Side-chain replacements in an antibody Fv directed at a DUF3244 protein

The surface that the binder covers on the DUF3244 domain-containing protein of Bacteroides thetaiotaomicron is made of strands and adjoining loops, where hydrophobic side chains lie among polar and charged ones. The binder is an antibody Fv. Every structure and effect described here is predicted by a model, and none has been checked by experiment.

Target sequence: MYPLNLYYEGSTLFIHANIDLENIIIEVKDSFNKTIYLDLTSIQANNEHVFTLENISSGEYIIEIKSGENYIIGCFIL

Starting design: VH: EVQLVESGGGLVQPGGSLRLSCAASGFTLSSYIMHWVRQAPGKGLEWVASIIPVYGYTYYADSVKGRFTISADTSKNTAYLQMNSLRAEDTAVYYCARAVNRLNRWVLDYWGQGTLVTVSS VL: DIQMTQSPSSLSASVGDRVTITCRASQSIYNHLAWYQQKPGKAPKLLIYSATSLESGVPSRFSGSRSGTDFTLTISSLQPEDFATYYCQQIDYDLSGTFGQGTKVEIK

The two are predicted to dock like this:
Amino acid sequence: MYPLNLYYEGSTLFIHANIDLENIIIEVKDSFNKTIYLDLTSIQANNEHVFTLENISSGEYIIEIKSGENYIIGCFIL
Amino acid sequence: EVQLVESGGGLVQPGGSLRLSCAASGFTLSSYIMHWVRQAPGKGLEWVASIIPVYGYTYYADSVKGRFTISADTSKNTAYLQMNSLRAEDTAVYYCARAVNRLNRWVLDYWGQGTLVTVSS
Amino acid sequence: DIQMTQSPSSLSASVGDRVTITCRASQSIYNHLAWYQQKPGKAPKLLIYSATSLESGVPSRFSGSRSGTDFTLTISSLQPEDFATYYCQQIDYDLSGTFGQGTKVEIK
Repeated sequence: MYPLNLYYEGSTLFIHANIDLENIIIEVKDSFNKTIYLDLTSIQANNEHVFTLENISSGEYIIEIKSGENYIIGCFIL
Repeated sequence: EVQLVESGGGLVQPGGSLRLSCAASGFTLSSYIMHWVRQAPGKGLEWVASIIPVYGYTYYADSVKGRFTISADTSKNTAYLQMNSLRAEDTAVYYCARAVNRLNRWVLDYWGQGTLVTVSS
Repeated sequence: DIQMTQSPSSLSASVGDRVTITCRASQSIYNHLAWYQQKPGKAPKLLIYSATSLESGVPSRFSGSRSGTDFTLTISSLQPEDFATYYCQQIDYDLSGTFGQGTKVEIK
């Protein structure tokens, strides 16, 4: 019963909601801690939010997802 | 119908303070990002500040950092701009606007009619 | 910081003319560009989002296009109600916004 699953293919990220997620913040930061993606959205249970990072170079990235008081951090390399 | 109504503008001396309000109706503030944008007389548009009301995250233009504070009261569905240490160059019409994400791009889809702030010595 | 350079600063055209306004970004912003119309004494109104997409209720004579860092707003057949100032805007992911300086369109 994890509230969401995160995966990626190339620079496209997929957030699958296992429960209704209301007013979540999705933020991606580069290795210099600069925000390169920010969204405020809601995802119904069993749906996906899909986005592609643009104008990015290879390197390390951090994705942070805030959902109410819950906070999820991932790291990925492009 | 989405509506934004600004209030609180007026005449103020340099160094003074004003508090602007942006009353929202037809949508819930906690589901959106709100912006203040100003326009000096005869000039173009200038972004001032932004807030994510549901989490209280705030962002400011360098020209107003440390002097202005954006806030929101989601129970009143109202955003605010507290303006301190006002200067003549802050004279402008102040608009509040709602930001939405359209095709992964933030845009300002609804604007209020604005409230005039005049700072004169 | 990204600079948005809008041209021309003003133009005069007749009803029925095709009008083109250009906005150039100082670096790639992909399609992160919106166009707004502002009539005298009124708040700006969204016309085009994501560089090319027409906002609901906006007449089809308005269109947007992109070529690299150059963005164009076109009015295919200018109408009297199109007298206004037009602004391009880019909102960065840190939620800062950058507007072009505006293009005033005068009829005649």

Binder residues carry H: for the heavy chain or L: for the light chain, and target residues have no prefix. Numbering is sequential along each chain and follows no antibody scheme. Each mutant is made from, and compared with, the best design so far, called the baseline.

The first mutant changes H:Tyr55 to Lys and H:Tyr57 to Glu in CDR-H2, and computed binding goes down sharply. Both tyrosines lie against Ile25 and Lys66, and H:Tyr55 also hydrogen-bonds to the backbone of Asn23 and Gly68. The mutant cannot be placed reliably on the target. Exchanging both rings for charges may leave Ile25 poorly covered.

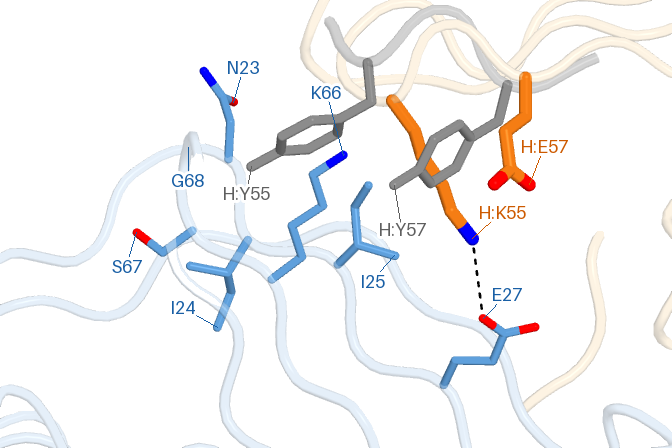
H:Tyr55 to Lys and H:Tyr57 to Glu near Ile25 and Lys66, with old side chains in gray, new ones in orange and target residues in blue. Here and below, any dashes link polar atoms that lie close in one sampled model; the discussion ignores those that don't recur across predictions.

Changing H:Ile52 to Phe and H:Tyr55 to Asp has a strongly negative predicted effect. Both original residues rest on Ile25, and no dependable bound arrangement emerges without them. Phenylalanine may be too bulky here, but its effect cannot be separated from that of the aspartate.

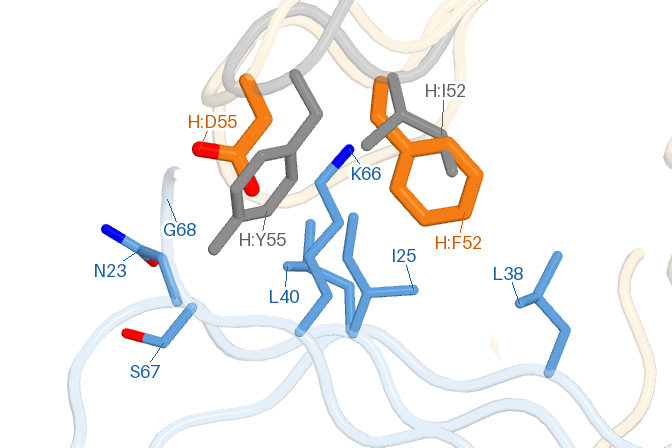
H:Ile52 to Phe and H:Tyr55 to Asp, shown with Asn23, Ile25 and Lys66.

In CDR-L1, L:Ser28 to Lys with L:Tyr30 to Leu leaves computed binding about the same. The serine's faint contact with Asn55 disappears, while the leucine keeps the tyrosine's contact with Glu54 and also reaches Asn55. A ring seems dispensable at L:30. The starting design remains the baseline.

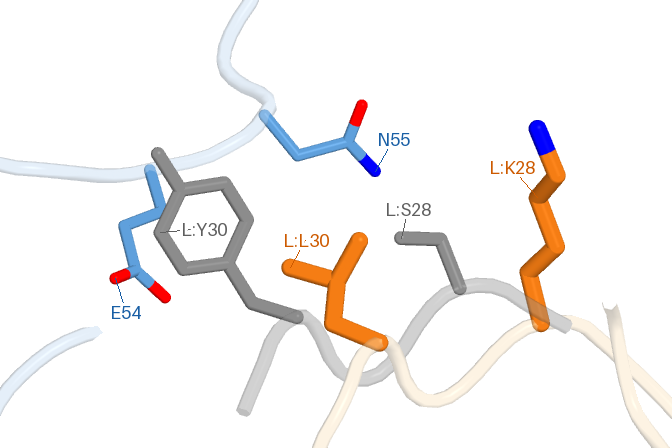
L:Ser28 to Lys and L:Tyr30 to Leu beside Glu54 and Asn55.

With H:Tyr57 to Ile and, in CDR-L3, L:Gly97 to Ser, computed binding goes up. The isoleucine only grazes Ile25, where the tyrosine lies against both Ile25 and Lys66, and neither residue at L:97 holds a contact with the target. The contacts do not explain the gain, and both replacements enter the baseline.

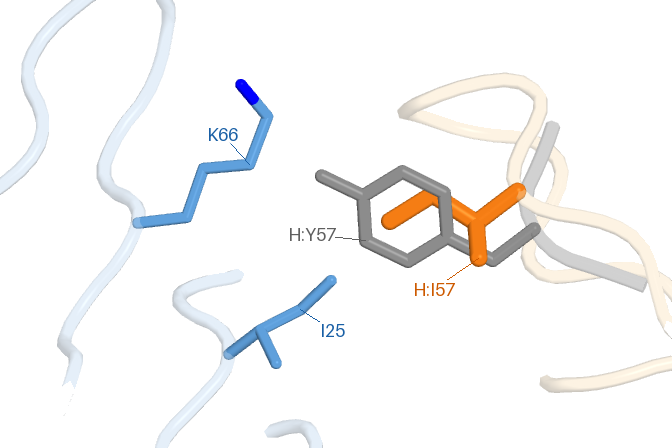
H:Tyr57 to Ile next to Ile25 and Lys66.

The next mutant combines H:Ser31 to Ile in CDR-H1 with H:Tyr55 to Trp, and the predicted effect is large and negative. Isoleucine lacks the hydroxyl that lets serine hydrogen-bond to Asn23, and tryptophan may not reproduce the tyrosine's bonds to the backbone of Asn23, Lys66 and Gly68. Both explanations are tentative, since the mutant's position on the target is uncertain.

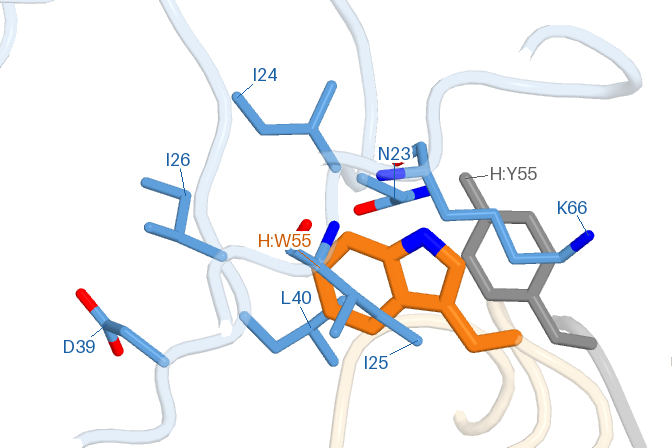
H:Tyr55 to Trp near Asn23, Ile25 and Lys66, with the mutant superimposed on the baseline's pose.

Replacing H:Ser30 with Tyr and H:Asn104 with Leu sends computed binding far down. In the baseline, the backbone of H:Ser30 bonds to Asn23, and H:Asn104 in CDR-H3 brushes Tyr37. The large ring or the lost amide could disturb these loops, but there is no trustworthy complex to show how.

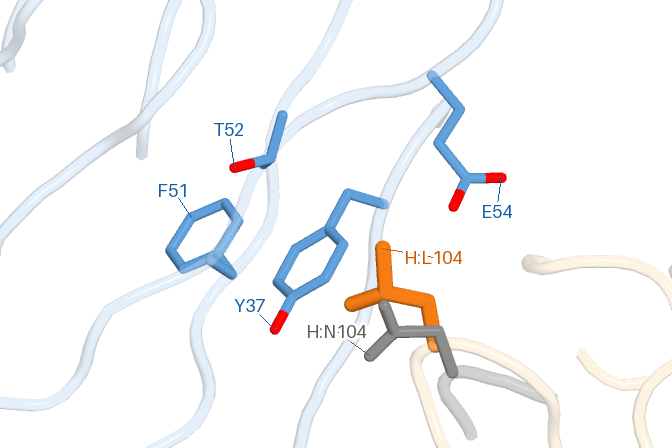
H:Asn104 to Leu, shown with Tyr37, Phe51, Thr52 and Glu54.

For H:Val54 to Leu together with L:Tyr30 to Leu, the predicted effect is neutral. Either aliphatic residue at H:54 sits against Asn23. The light-chain leucine meets Glu54 and Asn55, whereas the tyrosine in this baseline meets only Asn55. The wider contact brings no evident benefit, and neither replacement is kept.

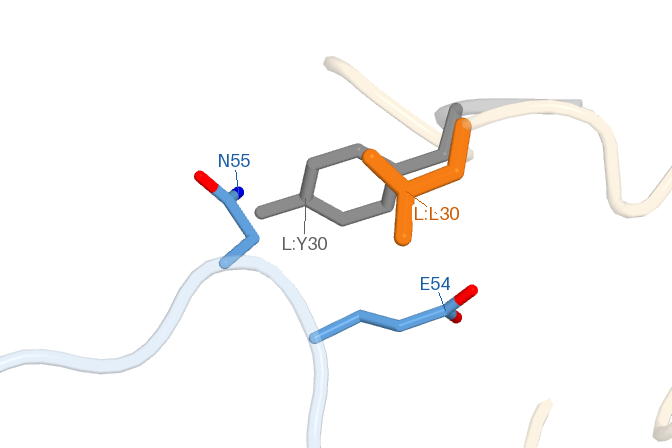
L:Tyr30 to Leu alongside Glu54 and Asn55.

When H:Ser31 goes to Thr and H:Trp106 to Tyr, computed binding holds steady. Threonine loses the hydrogen bond to Asn23. In CDR-H3, the tyrosine stays against Asp39 and trades the tryptophan's bond to the Leu38 backbone for bonds to Asp39 and the Leu40 backbone, while H:Asn104 settles onto Tyr37. Gains and losses may cancel, and the baseline stands.

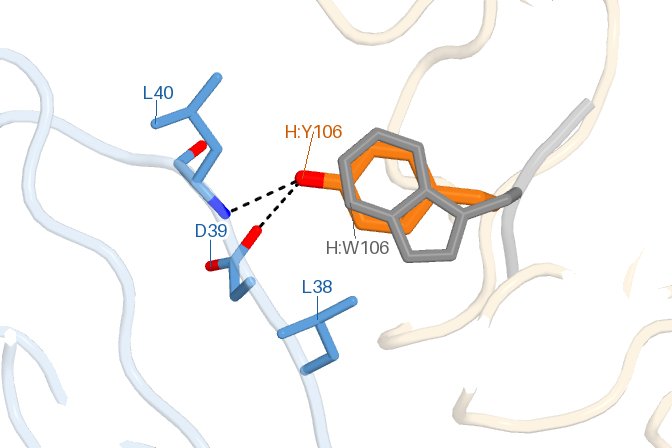
H:Trp106 to Tyr beside Leu38, Asp39 and Leu40.

Pairing H:Asn101 to Asp with L:Leu95 to Ile makes computed binding go down steeply. H:Asn101 hydrogen-bonds to Asp39, so an aspartate there would probably bring like charges together. Isoleucine branches closer to the backbone than leucine and might fit less well against Leu38. The mutant has no reliable placement, and either replacement could be responsible.

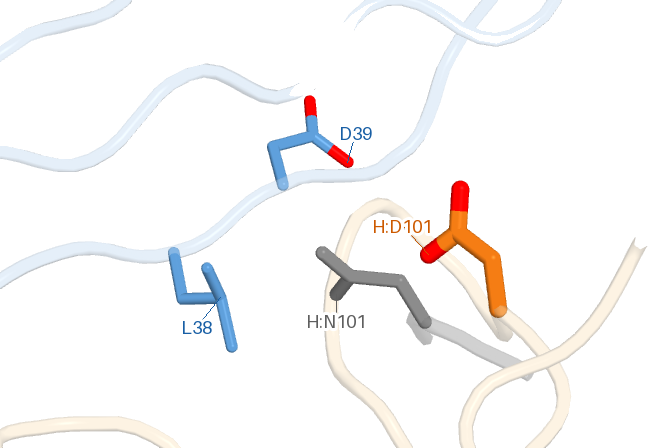
H:Asn101 to Asp near Leu38 and Asp39.

Within CDR-H1, H:Ser31 to Met and H:Tyr32 to Phe have a strongly negative predicted effect. Methionine gives up the bond to Asn23 for glancing contacts with Asn23 and Leu40, and either ring at H:32 just reaches Leu40. The threonine mutant loses the same bond without a net penalty, so the size of methionine or the missing tyrosine hydroxyl may also matter.

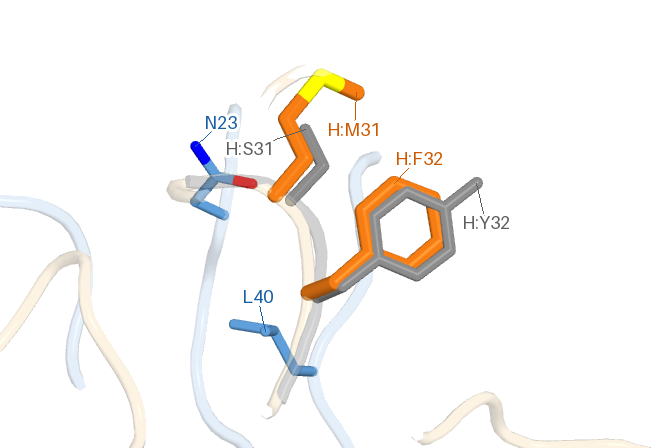
H:Ser31 to Met and H:Tyr32 to Phe, shown with Asn23 and Leu40.

Combining H:Thr28 to Ser in CDR-H1 with L:Tyr30 to Leu gives a positive predicted effect. H:28 has no lasting target contact before or after. The leucine again spans Glu54 and Asn55, and H:Ile57 now leans on Lys66. Because the same leucine appears in two neutral mutants, it cannot take the credit alone. Both replacements join the baseline.

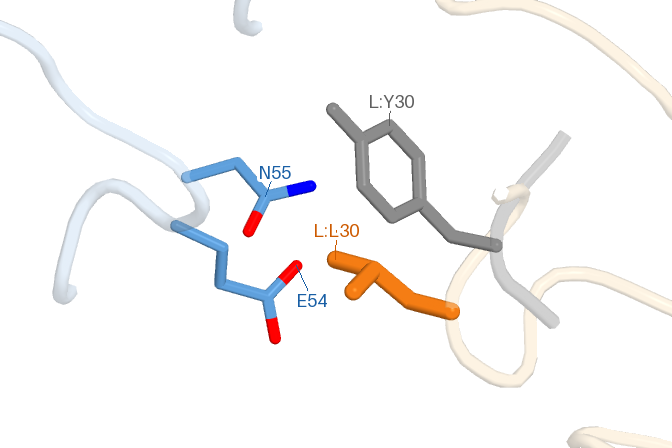
L:Tyr30 to Leu next to Glu54 and Asn55.

With H:Tyr59 to Trp in CDR-H2 and H:Asn104 to Val, computed binding goes down a long way. Tryptophan makes fuller contact with Leu38 than tyrosine does, and valine keeps the contact with Tyr37, but H:Ile57 leaves Lys66. These modest shifts do not account for so large a loss.

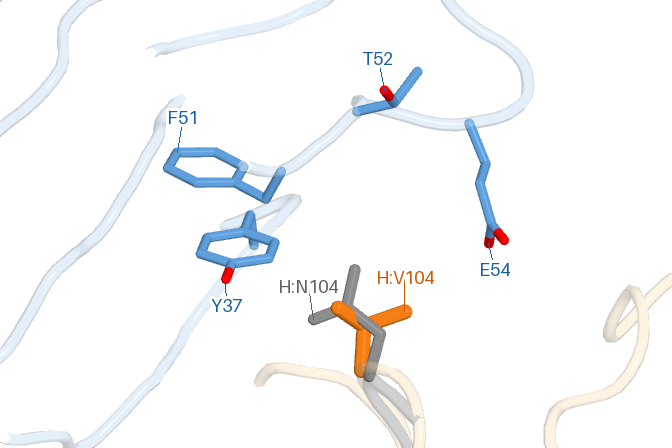
H:Asn104 to Val near Tyr37, Phe51, Thr52 and Glu54.

The mutant carrying H:Tyr32 to Phe and H:Ile33 to Phe shows a large negative predicted effect. H:32 still skims Leu40, while the new ring at H:33 lies on Leu38 and Leu40, where isoleucine scarcely reaches Leu40. Added hydrophobic contact is evidently not enough. Both mutants with H:Phe32 fare badly, which suggests a role for the hydroxyl, although neither isolates it.

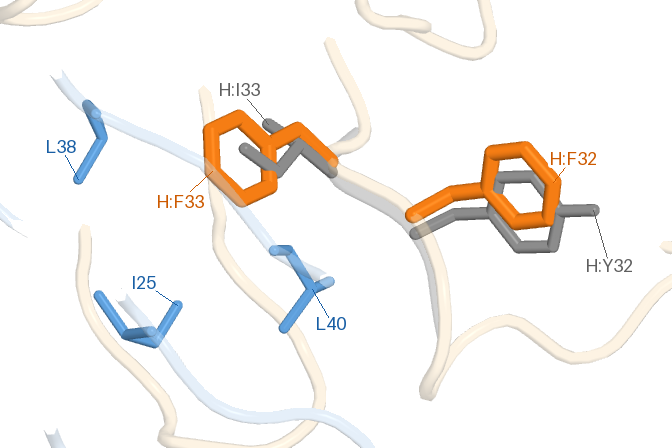
H:Tyr32 to Phe and H:Ile33 to Phe beside Ile25, Leu38 and Leu40.

Changing H:Tyr55 to Asp and H:Ile57 to Val leaves computed binding essentially level, and the baseline is retained. Aspartate loses the tyrosine's backbone bonds but still touches Ile25 and forms a salt bridge with Lys66, which may compensate. Valine at H:57 hardly reaches Lys66, H:Val54 gains contact with Ile25, and H:Ser30 loses its bond to Asn23. This tolerance casts suspicion on H:Phe52 in the earlier aspartate mutant, though the backgrounds differ.

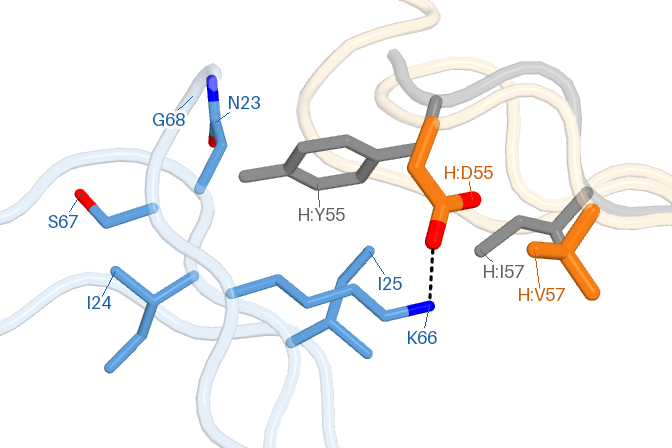
H:Tyr55 to Asp and H:Ile57 to Val near Asn23, Ile25, Lys66 and Gly68.

For H:Tyr55 to Pro with L:Tyr93 to Gly, the predicted effect is severely negative. Proline offers neither the tyrosine's hydrogen bonds nor a charge for Lys66, and glycine removes the CDR-L3 ring that covers Thr35, Ile36 and Tyr37. No convincing complex is found, plausibly because two separate patches are stripped at once.

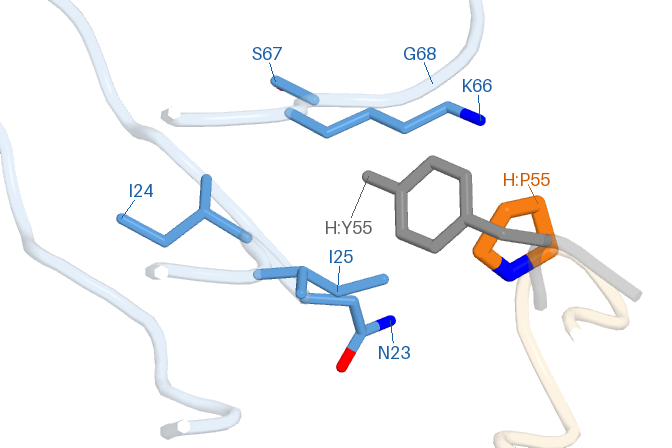
H:Tyr55 to Pro, shown with Asn23, Ile25, Lys66 and Gly68.

Taking H:Ser30 to Thr and H:Tyr59 to Asn makes little difference to computed binding. The backbone bond to Asn23 gives way to light contacts with Asn23 and Leu40, H:59 loses its marginal contact with Leu38, and H:Ile57 comes off Lys66. These interactions appear expendable, but the mutant is not carried forward.

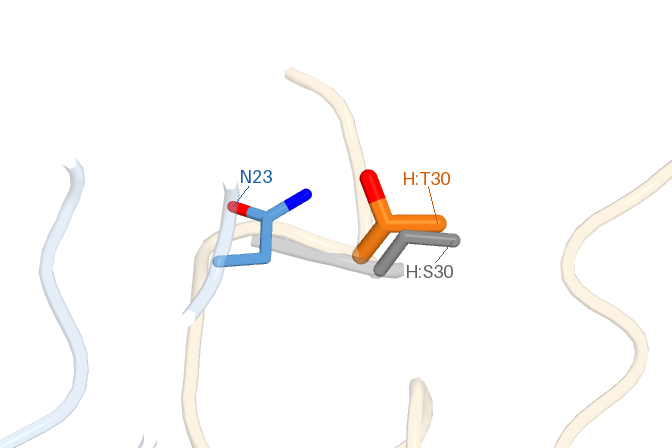
H:Ser30 to Thr beside Asn23.

In CDR-H3, H:Leu103 to Asp with H:Val107 to Ser makes computed binding go up, and both replacements are kept. Neither position holds a target contact before or after. Elsewhere, L:Tyr93 gains a hydrogen bond to Glu54, and H:Trp106 no longer rests against Asp39. The polar side chains may act indirectly, through the shape or solvation of the loop.

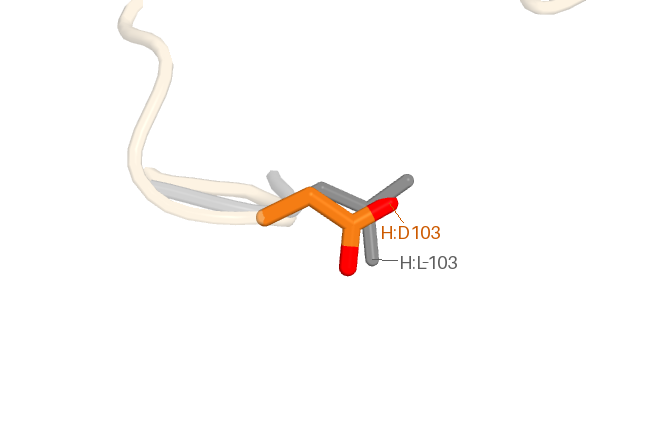
H:Leu103 to Asp, with no target residue close enough to be drawn.

The best design overall carries H:Thr28 to Ser, H:Tyr57 to Ile, H:Leu103 to Asp, H:Val107 to Ser, L:Tyr30 to Leu and L:Gly97 to Ser. Its computed binding is far above that of the starting design, and its interface is predicted with confidence.

Final design: VH: EVQLVESGGGLVQPGGSLRLSCAASGFSLSSYIMHWVRQAPGKGLEWVASIIPVYGITYYADSVKGRFTISADTSKNTAYLQMNSLRAEDTAVYYCARAVNRDNRWSLDYWGQGTLVTVSS VL: DIQMTQSPSSLSASVGDRVTITCRASQSILNHLAWYQQKPGKAPKLLIYSATSLESGVPSRFSGSRSGTDFTLTISSLQPEDFATYYCQQIDYDLSSTFGQGTKVEIK

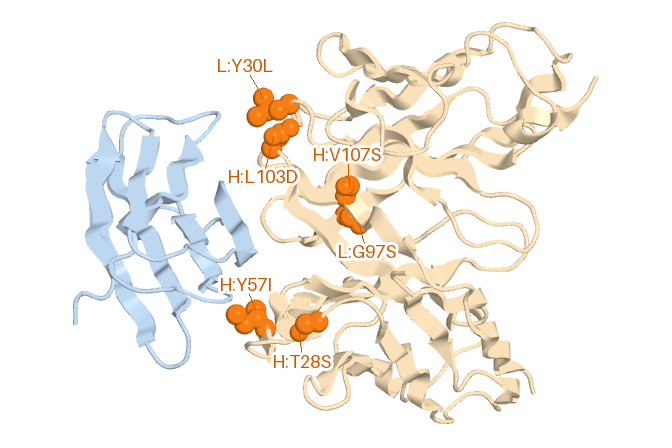
The final complex, with the target in pale blue, the binder in pale orange and side chains that differ from the start as orange spheres.

The predictions favor a binder that covers the hydrophobic strand residues and supplies polar partners around them. In the modelled complex, H:Ile52 and H:Tyr55 cover Ile25, L:Leu95 meets Leu38, and the ring of L:Tyr93 spans Thr35 to Tyr37. The small H:Ser30 and H:Ser31 bond to Asn23, the neutral amide of H:Asn101 to Asp39, and H:Trp106 to the Leu38 backbone. Salt bridges join H:Arg105 to Glu54 and L:Asp92 to Lys34, although no mutant tests them.

H:55 appears to need a side chain that both touches Ile25 and makes a polar interaction, as tyrosine does and aspartate can in one setting. Tyrosine is tolerated at H:106, and aliphatic residues serve at H:57 and L:30. Each predicted gain includes a small or polar replacement at a position without steady target contact, so such positions deserve attention.

The predictions disfavor combinations that add substantial bulk at H:30, H:31, H:33, H:52 or H:59, remove the hydroxyl at H:32, make H:104 hydrophobic, put an acid opposite Asp39, or remove the rings at H:55 and L:93 together. Since the replacements come in pairs, each of these cautions is firmer for the pair tested than for either member alone.